# Editing a nanobody against a DUF6156 family protein

The target was a DUF6156 family protein from Betaproteobacteria.

Target sequence: MSAAEAEAPPHSVRCFLTYSGVKLPLQLSQELDSTALRHRNTYFRAEYDAQRRMLRCDKIVYGEVEMCHDYRWADDGTLREAVYTSVHDENGPQVLSFGG

Starting nanobody, numbered sequentially along the chain: QVQLVESGGGLVQAGGSLRLSCAASGFKSEISSVYWYRQAPGKEREWVAAIFLRQGIKEYADSVKGRFTISRDNAKNTVYLQMNSLKPEDTAVYYCYVVSSREYWGQGTQVTVSA

In silico complex, binder last:
Amino acid sequence: MSAAEAEAPPHSVRCFLTYSGVKLPLQLSQELDSTALRHRNTYFRAEYDAQRRMLRCDKIVYGEVEMCHDYRWADDGTLREAVYTSVHDENGPQVLSFGG
Amino acid sequence: QVQLVESGGGLVQAGGSLRLSCAASGFKSEISSVYWYRQAPGKEREWVAAIFLRQGIKEYADSVKGRFTISRDNAKNTVYLQMNSLKPEDTAVYYCYVVSSREYWGQGTQVTVSA
């Protein structure tokens, strides 16, 4: 389930109970360790690059990815794109672009 | 059933090369990313390389930059770690770690680099 027992690399994969606000990347909060994860059906899992920027955020529901955001970053650290994908979306991925 | 199989390890002289494979089977969901880790006896497991499949991003630990290359066969669920210019300090068990609907560790493959 979780990689909490093995030493994870700094800033690679982290799980959270929730997020707040409407900003992207999602502002995740209440980080979950392996013990807390064992008792959860719904949570958010984020993957980060070596500069600690979020590359992907998945909403996990009963062990399946229900929706996700994939983020693309410019070299200067600004967010350039977010791709929203949901198992419930009949129209396919939604792409949001941010300044150039 | 989900399976991860690492292969390609072995004994090699310093300066030599090996290619590790992480073959994934039985996945129902898309694979998001694949990481390589290594662990030498008595040491903490350390990150070596990562590939983020949607973004097409590849990252490497400083100790292996320029010597190791992570890649994926687009036709297969297999990720490779090409290891060139191997040094004795690269000796370790190498593990793949796959992120999909869940996170999965492989069983590991031993790499031994002799002086």

All structures and binding effects described here were predicted by computation, not measured in a laboratory.

## Serine 32 to threonine and glutamate 59 to arginine

These binder edits were predicted to be severely damaging. In the starting baseline, Ser32 in CDR1 hydrogen-bonded to target Glu47, while Glu59 in CDR2 bonded to the backbone of target Ala50 despite the like charge of neighbouring Asp49. Arginine might have suited that acid, but the design could not be docked reliably, leaving the cause unclear.

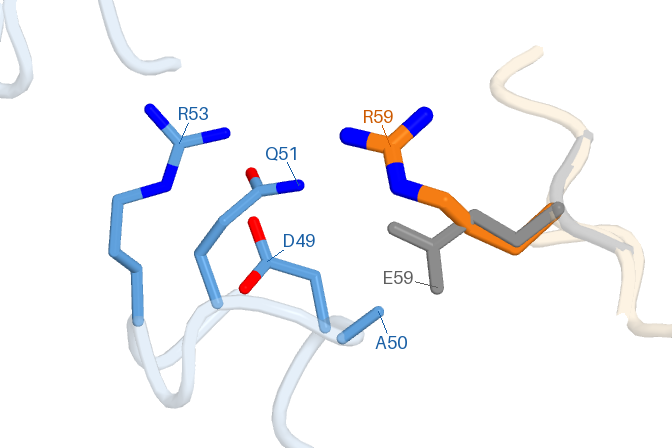
Glutamate 59 to arginine, overlaid on the baseline pose near target Asp49 and Ala50, with the old side chain gray, the new one orange and target residues blue. The close-ups each come from a single predicted structure, whose polar contacts are dashed; only those that persist from model to model count as bonds in the text.

## Glutamine 55 to serine and valine 99 to tyrosine

Predicted affinity decreased sharply with this pair. Binder Gln55 had hydrogen-bonded to the backbone of target Leu55, and Val99 in CDR3 had rested against target Arg45 and Glu47. Serine may have been too short or tyrosine awkward to accommodate, but no dependable binding mode emerged.

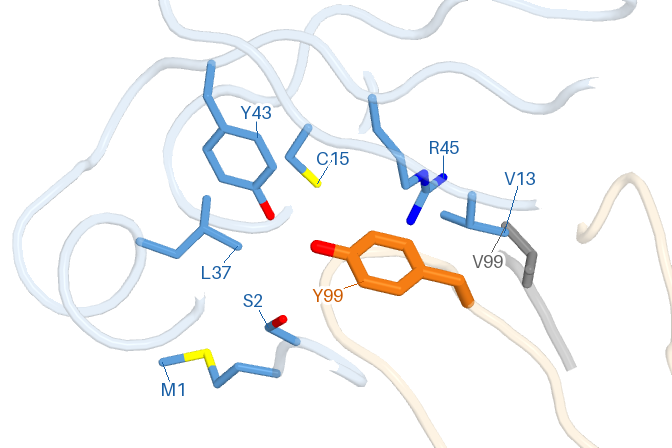
Valine 99 to tyrosine, overlaid on the baseline pose near target Val13, Tyr43 and Arg45.

## Arginine 54 to tyrosine

This CDR2 edit was predicted to be advantageous and became the baseline. Binder Arg54 had formed a salt bridge with target Asp70, but sat close to the positive target Arg56. Tyrosine kept contact with Asp70 and hydrogen-bonded to target Glu81. Removing the repulsion while retaining a large, polar side chain probably outweighed the lost salt bridge.

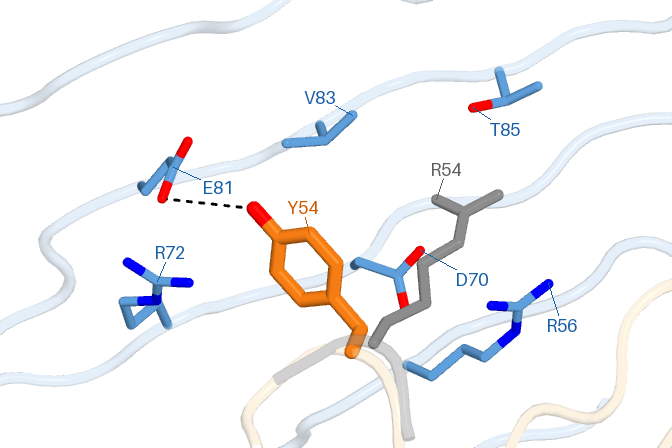
Arginine 54 to tyrosine, with target Arg56, Asp70 and Glu81.

## Glutamate 59 to tryptophan and serine 100 to tyrosine

The modelled interface deteriorated with these aromatic residues. Trp59 lay against target Pro10, His11 and Asp49, and Tyr100 reached target Val65. However, the binder shifted, losing backbone bonds to target Ala50 and Arg45 and the salt bridge from its Glu103 to Arg45. The added surface apparently did not repay those losses.

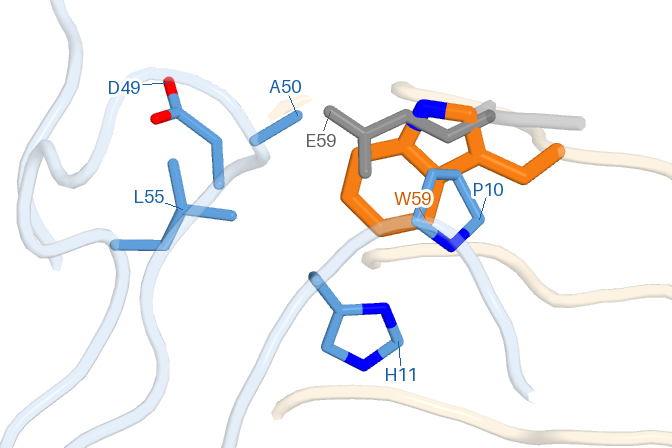
Glutamate 59 to tryptophan, with target Pro10, His11 and Asp49.

## Phenylalanine 52 to histidine and tyrosine 54 to arginine

This design underperformed the baseline in silico. His52 still met target Leu55, though histidine is a more polar partner for leucine. Arg54 recovered its salt bridge to target Asp70, along with the repulsion from Arg56. Undoing the earlier gain probably contributed, while histidine's share remained unknown.

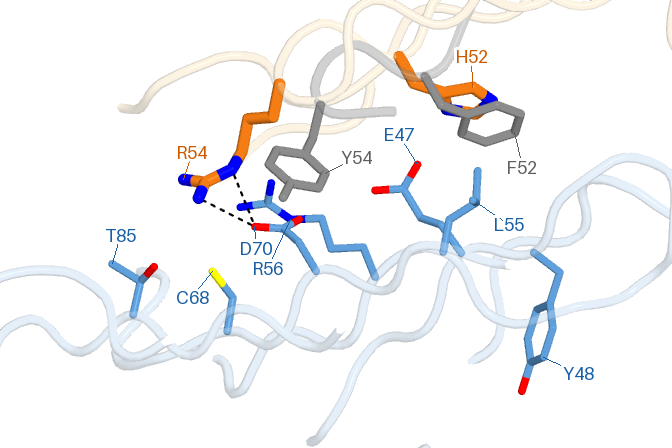
Phenylalanine 52 to histidine and tyrosine 54 to arginine, with target Leu55, Arg56 and Asp70.

## Valine 99 to tyrosine and arginine 102 to proline

Together, these CDR3 edits decreased predicted affinity. Tyr99 kept valine's contact with target Glu47 and added hydrogen bonds to target Asp58 and the Arg45 backbone. Pro102 gave up only faint contacts with target Arg45 and Gly63. The contacts did not explain the decline, although proline may have constrained the loop unfavorably.

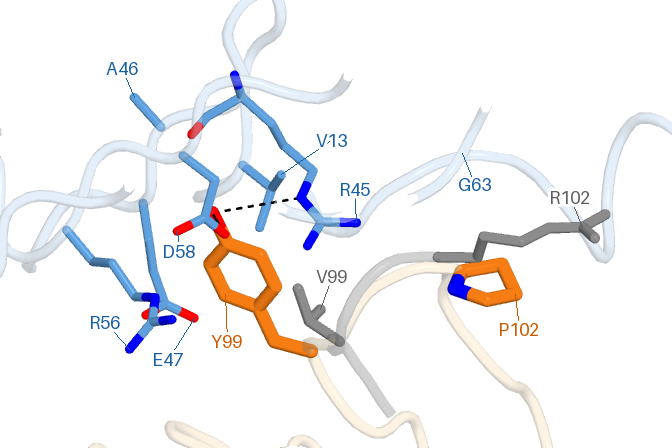
Valine 99 to tyrosine and arginine 102 to proline, with target Arg45, Glu47, Asp58 and Gly63.

## Tyrosine 54 to glycine and arginine 102 to lysine

The pair was predicted to be damaging. Glycine, having no side chain, abandoned target Asp70 and Glu81, and binder Gln55 stopped leaning on target Leu55. Lys102 stayed as peripheral as arginine had been, so the missing tyrosine was the likelier cause.

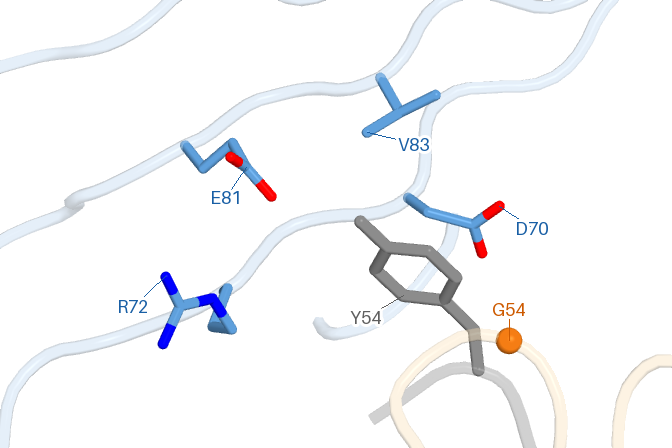
Tyrosine 54 to glycine, with target Asp70, Arg72, Glu81 and Val83.

## Serine 29 to histidine

This CDR1 edit lowered predicted affinity. Binder Ser29 had only brushed target Glu64, whereas histidine hydrogen-bonded to it and also touched target Val65. These contacts did not account for the result, a reminder that a new hydrogen bond need not be a net gain.

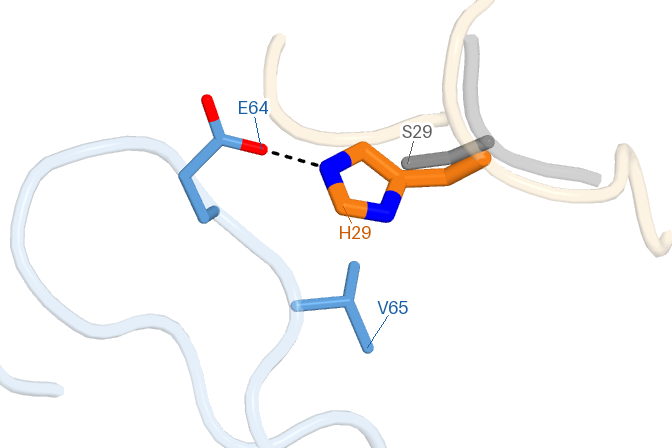
Serine 29 to histidine, with target Glu64 and Val65.

## Serine 33 to threonine

The modelled interface deteriorated greatly with this CDR1 edit. Threonine preserved serine's hydrogen bond to target Glu47, but binder Tyr35 lost contact with target His11. The extra methyl group may have disturbed the local fit in this pose, though the visible change seemed too small for the penalty.

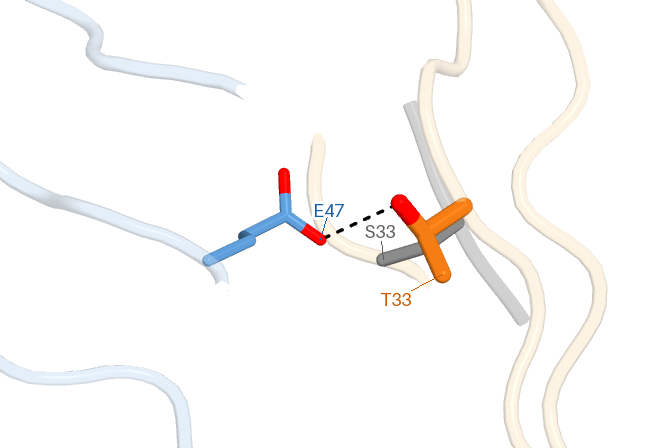
Serine 33 to threonine, with target Glu47.

## Isoleucine 57 to tyrosine and glutamate 59 to lysine

This CDR2 pair badly underperformed in silico, and its position on the target was uncertain. Binder Ile57 had provided a hydrophobic partner for target Leu55. As in the first design, a positive residue at 59 brought no evident benefit near target Asp49, but a second edit again obscured its role.

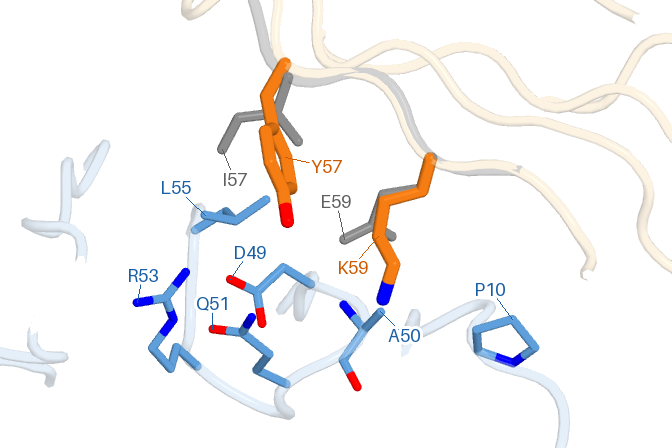
Isoleucine 57 to tyrosine and glutamate 59 to lysine, overlaid on the baseline pose near target Asp49, Ala50 and Leu55.

## Serine 33 to glycine and valine 99 to glutamate

Predicted affinity fell steeply with these edits. Gly33 could not supply the hydroxyl that had bonded to target Glu47. Glu99 touched target Val13 and Arg45 and made a backbone hydrogen bond to the latter, but formed no salt bridge. Binder Glu59 also lost its hold on target Asp49 and Ala50. Placing an acid near Glu47 may have compounded these losses.

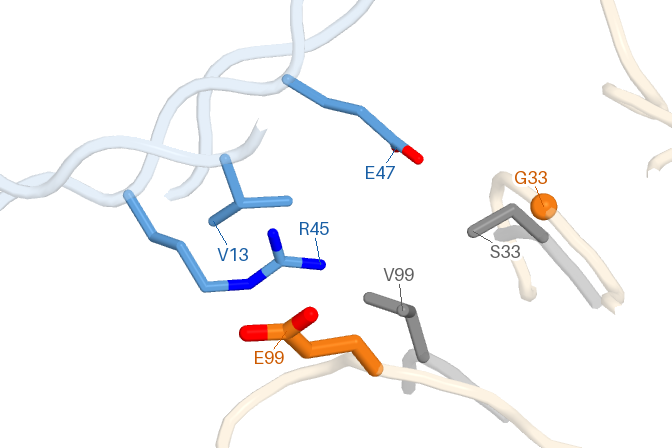
Serine 33 to glycine and valine 99 to glutamate, with target Val13, Arg45 and Glu47.

## Isoleucine 57 to leucine and serine 101 to isoleucine

This combination was predicted to be damaging. Leu57 kept the contact with target Leu55. In CDR3, Ile101 stayed against target Glu64 and reached Val65, but serine's backbone hydrogen bond to target Arg45 disappeared. The bulkier, branched side chain may have displaced the loop.

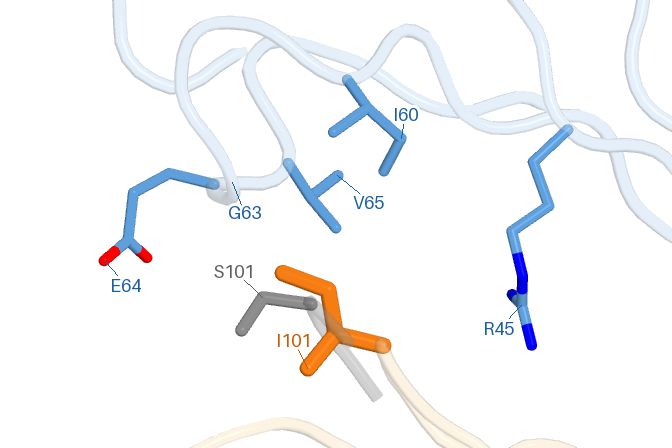
Serine 101 to isoleucine, with target Arg45, Glu64 and Val65.

## Serine 29 to histidine and glutamate 30 to proline

This CDR1 design outperformed the baseline in silico and replaced it. Binder Glu30 had made no lasting contact, whereas proline nestled against target Cys68 and Thr85 and accepted a backbone hydrogen bond from target Arg56. His29 now lay against target Val65.

The binder shifted, bringing its framework Trp47 onto target Glu7 and Ala8, while its Ser33 and Tyr35 lost their bonds to target Glu47. Since His29 alone had been unfavorable, the gain probably depended on proline, either by itself or through the pairing. Its rigid, nonpolar ring may have suited this uncharged patch.

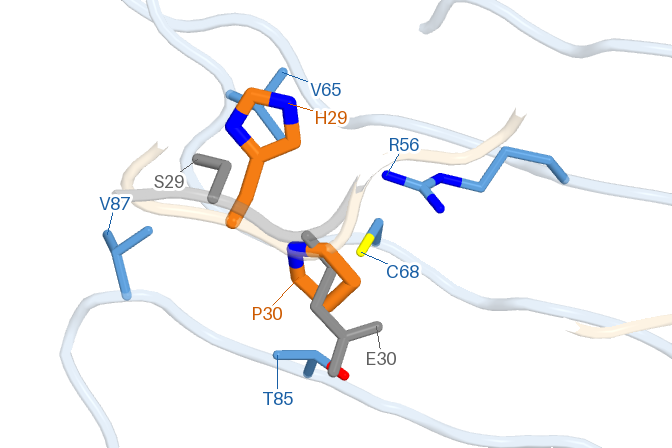
Serine 29 to histidine and glutamate 30 to proline, with the old binder overlaid on the new pose beside target Arg56, Val65, Cys68 and Thr85.

## Valine 99 to isoleucine and arginine 102 to phenylalanine

These edits worsened the modelled interface. Ile99 touched target Arg45 as valine had. In the shifted baseline, binder Arg102 bonded to the backbone of target Gly63 and formed a salt bridge with Glu64, whereas phenylalanine engaged neither. Binder Pro30 also left target Cys68. Which change mattered most was unresolved.

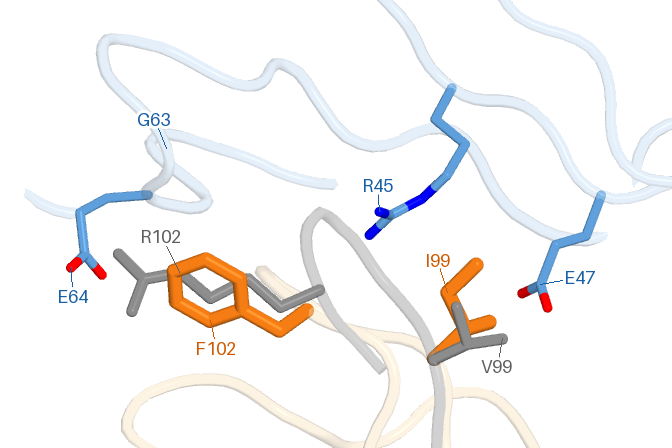
Valine 99 to isoleucine and arginine 102 to phenylalanine, with target Arg45, Gly63 and Glu64.

## Serine 33 to alanine and isoleucine 57 to phenylalanine

This pair was predicted to be highly damaging and yielded no trustworthy pose. Binder Ser33 had been only marginally in contact with target Glu47, while Ile57 had sat against target Leu55. Either removing the hydroxyl or introducing a larger ring could have been responsible.

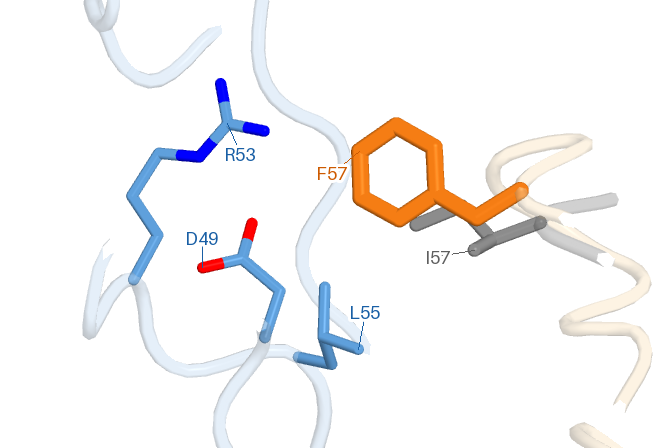
Isoleucine 57 to phenylalanine, with target Asp49, Arg53 and Leu55.

## Isoleucine 31 to glutamine and glutamine 55 to isoleucine

Predicted affinity decreased greatly, and the binder's placement became unreliable. Its Ile31 had merely grazed target Arg56, but its Gln55 had hydrogen-bonded to the backbones of target Leu55 and Tyr71. An isoleucine side chain cannot make those bonds, a plausible cause, although Ile31 might also have supported CDR1's shape.

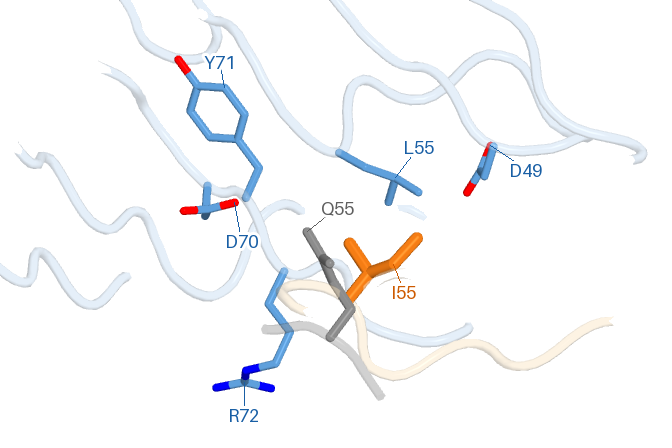
Glutamine 55 to isoleucine, overlaid on the baseline pose near target Leu55 and Tyr71.

## Isoleucine 31 to glycine and tyrosine 54 to isoleucine

The design fell far below the baseline in silico. Binder Tyr54 had spread across target Asp70, Tyr71, Arg72 and Val83 and bonded to Glu81, whereas isoleucine retained only Asp70. Gly31 remained peripheral, but the pose moved and binder Pro30 left target Cys68 and Thr85. Lost reach at 54 and a looser CDR1 could both have contributed.

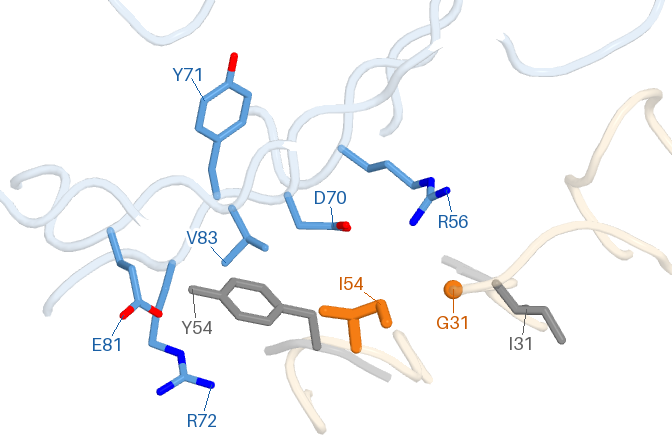
Isoleucine 31 to glycine and tyrosine 54 to isoleucine, with target Arg56, Asp70, Glu81 and Val83.

## Serine 33 to threonine and serine 101 to alanine

The modelled interface improved, and both edits entered the baseline. Thr33 restored the hydrogen bond to target Glu47. Ala101 lost serine's bond to the target Gly63 backbone, but stayed against Ile60 and Gly63 and added Glu64. Binder Glu59 also gained hydrogen bonds to target His11.

Threonine had been very unfavorable earlier, when serine already bonded to Glu47. Here it had a bond to restore, so its value may have depended on the pose, though alanine could equally have driven the gain.

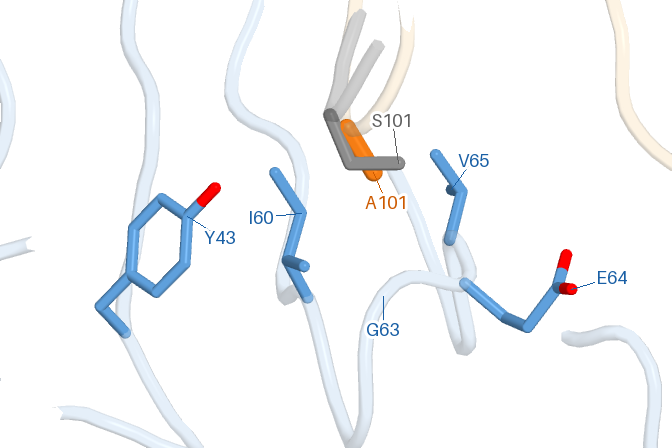
Serine 101 to alanine, with target Ile60, Gly63 and Glu64.

## Arginine 102 to threonine

This edit was predicted to be tolerated, with essentially no change, and was not carried forward. Threonine lost arginine's salt bridge to target Glu64 and kept only a faint contact with Gly63. Those interactions apparently contributed little overall, perhaps because water competes well for charges at an interface's edge.

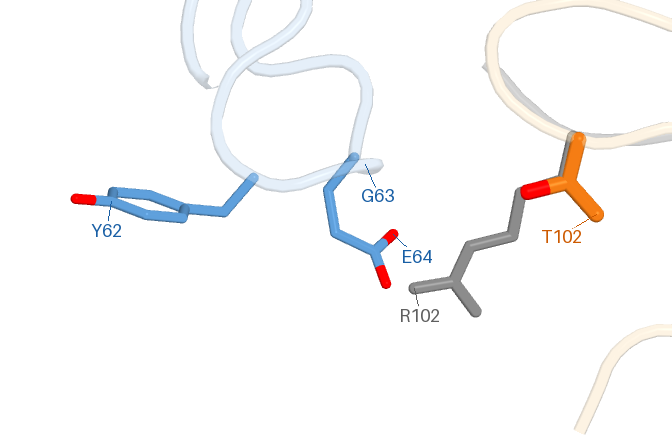
Arginine 102 to threonine, with target Gly63 and Glu64.

## The resulting nanobody

The best design carried serine 29 to histidine, glutamate 30 to proline, serine 33 to threonine, arginine 54 to tyrosine and serine 101 to alanine. It far outperformed the starting nanobody in silico, and its interface was modelled with confidence.

Its sequence: QVQLVESGGGLVQAGGSLRLSCAASGFKHPISTVYWYRQAPGKEREWVAAIFLYQGIKEYADSVKGRFTISRDNAKNTVYLQMNSLKPEDTAVYYCYVVSAREYWGQGTQVTVSA

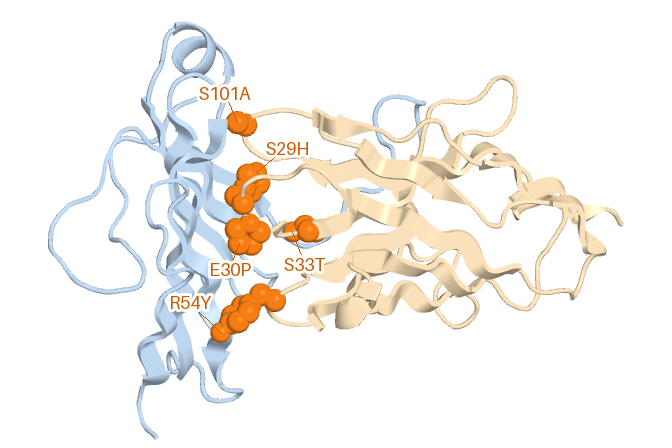
The whole complex, with the target pale blue, the binder pale orange and side chains that differ from the start as orange spheres.

## What the predictions favor against this target

The clearest preference was for tyrosine at binder position 54, covering target Asp70 through Arg72 and bonding to Glu81 without repelling Arg56. Nearby, the predictions favored keeping hydrophobic Phe52 and Ile57 against target Leu55, and the Gln55 amide for bonding to the target backbone.

In CDR1, they favored Pro30 against target Cys68 and Thr85, accompanied by His29, and small hydroxyl side chains at 32 and 33 facing target Glu47. Binder Tyr35, Trp47 and Glu59 held the target's loop from Glu7 to His11. In CDR3, a small residue at 101 suited target Ile60 and Gly63, while the charge at 102 appeared dispensable.

The predictions argued against arginine or smaller side chains at 54, bulk at 101, and replacing Gln55, Ile57, Glu59 or Val99, although most of that evidence came from paired edits. They also cautioned against adopting His29 or Thr33 alone, since each was favored only with a partner edit and in the shifted pose.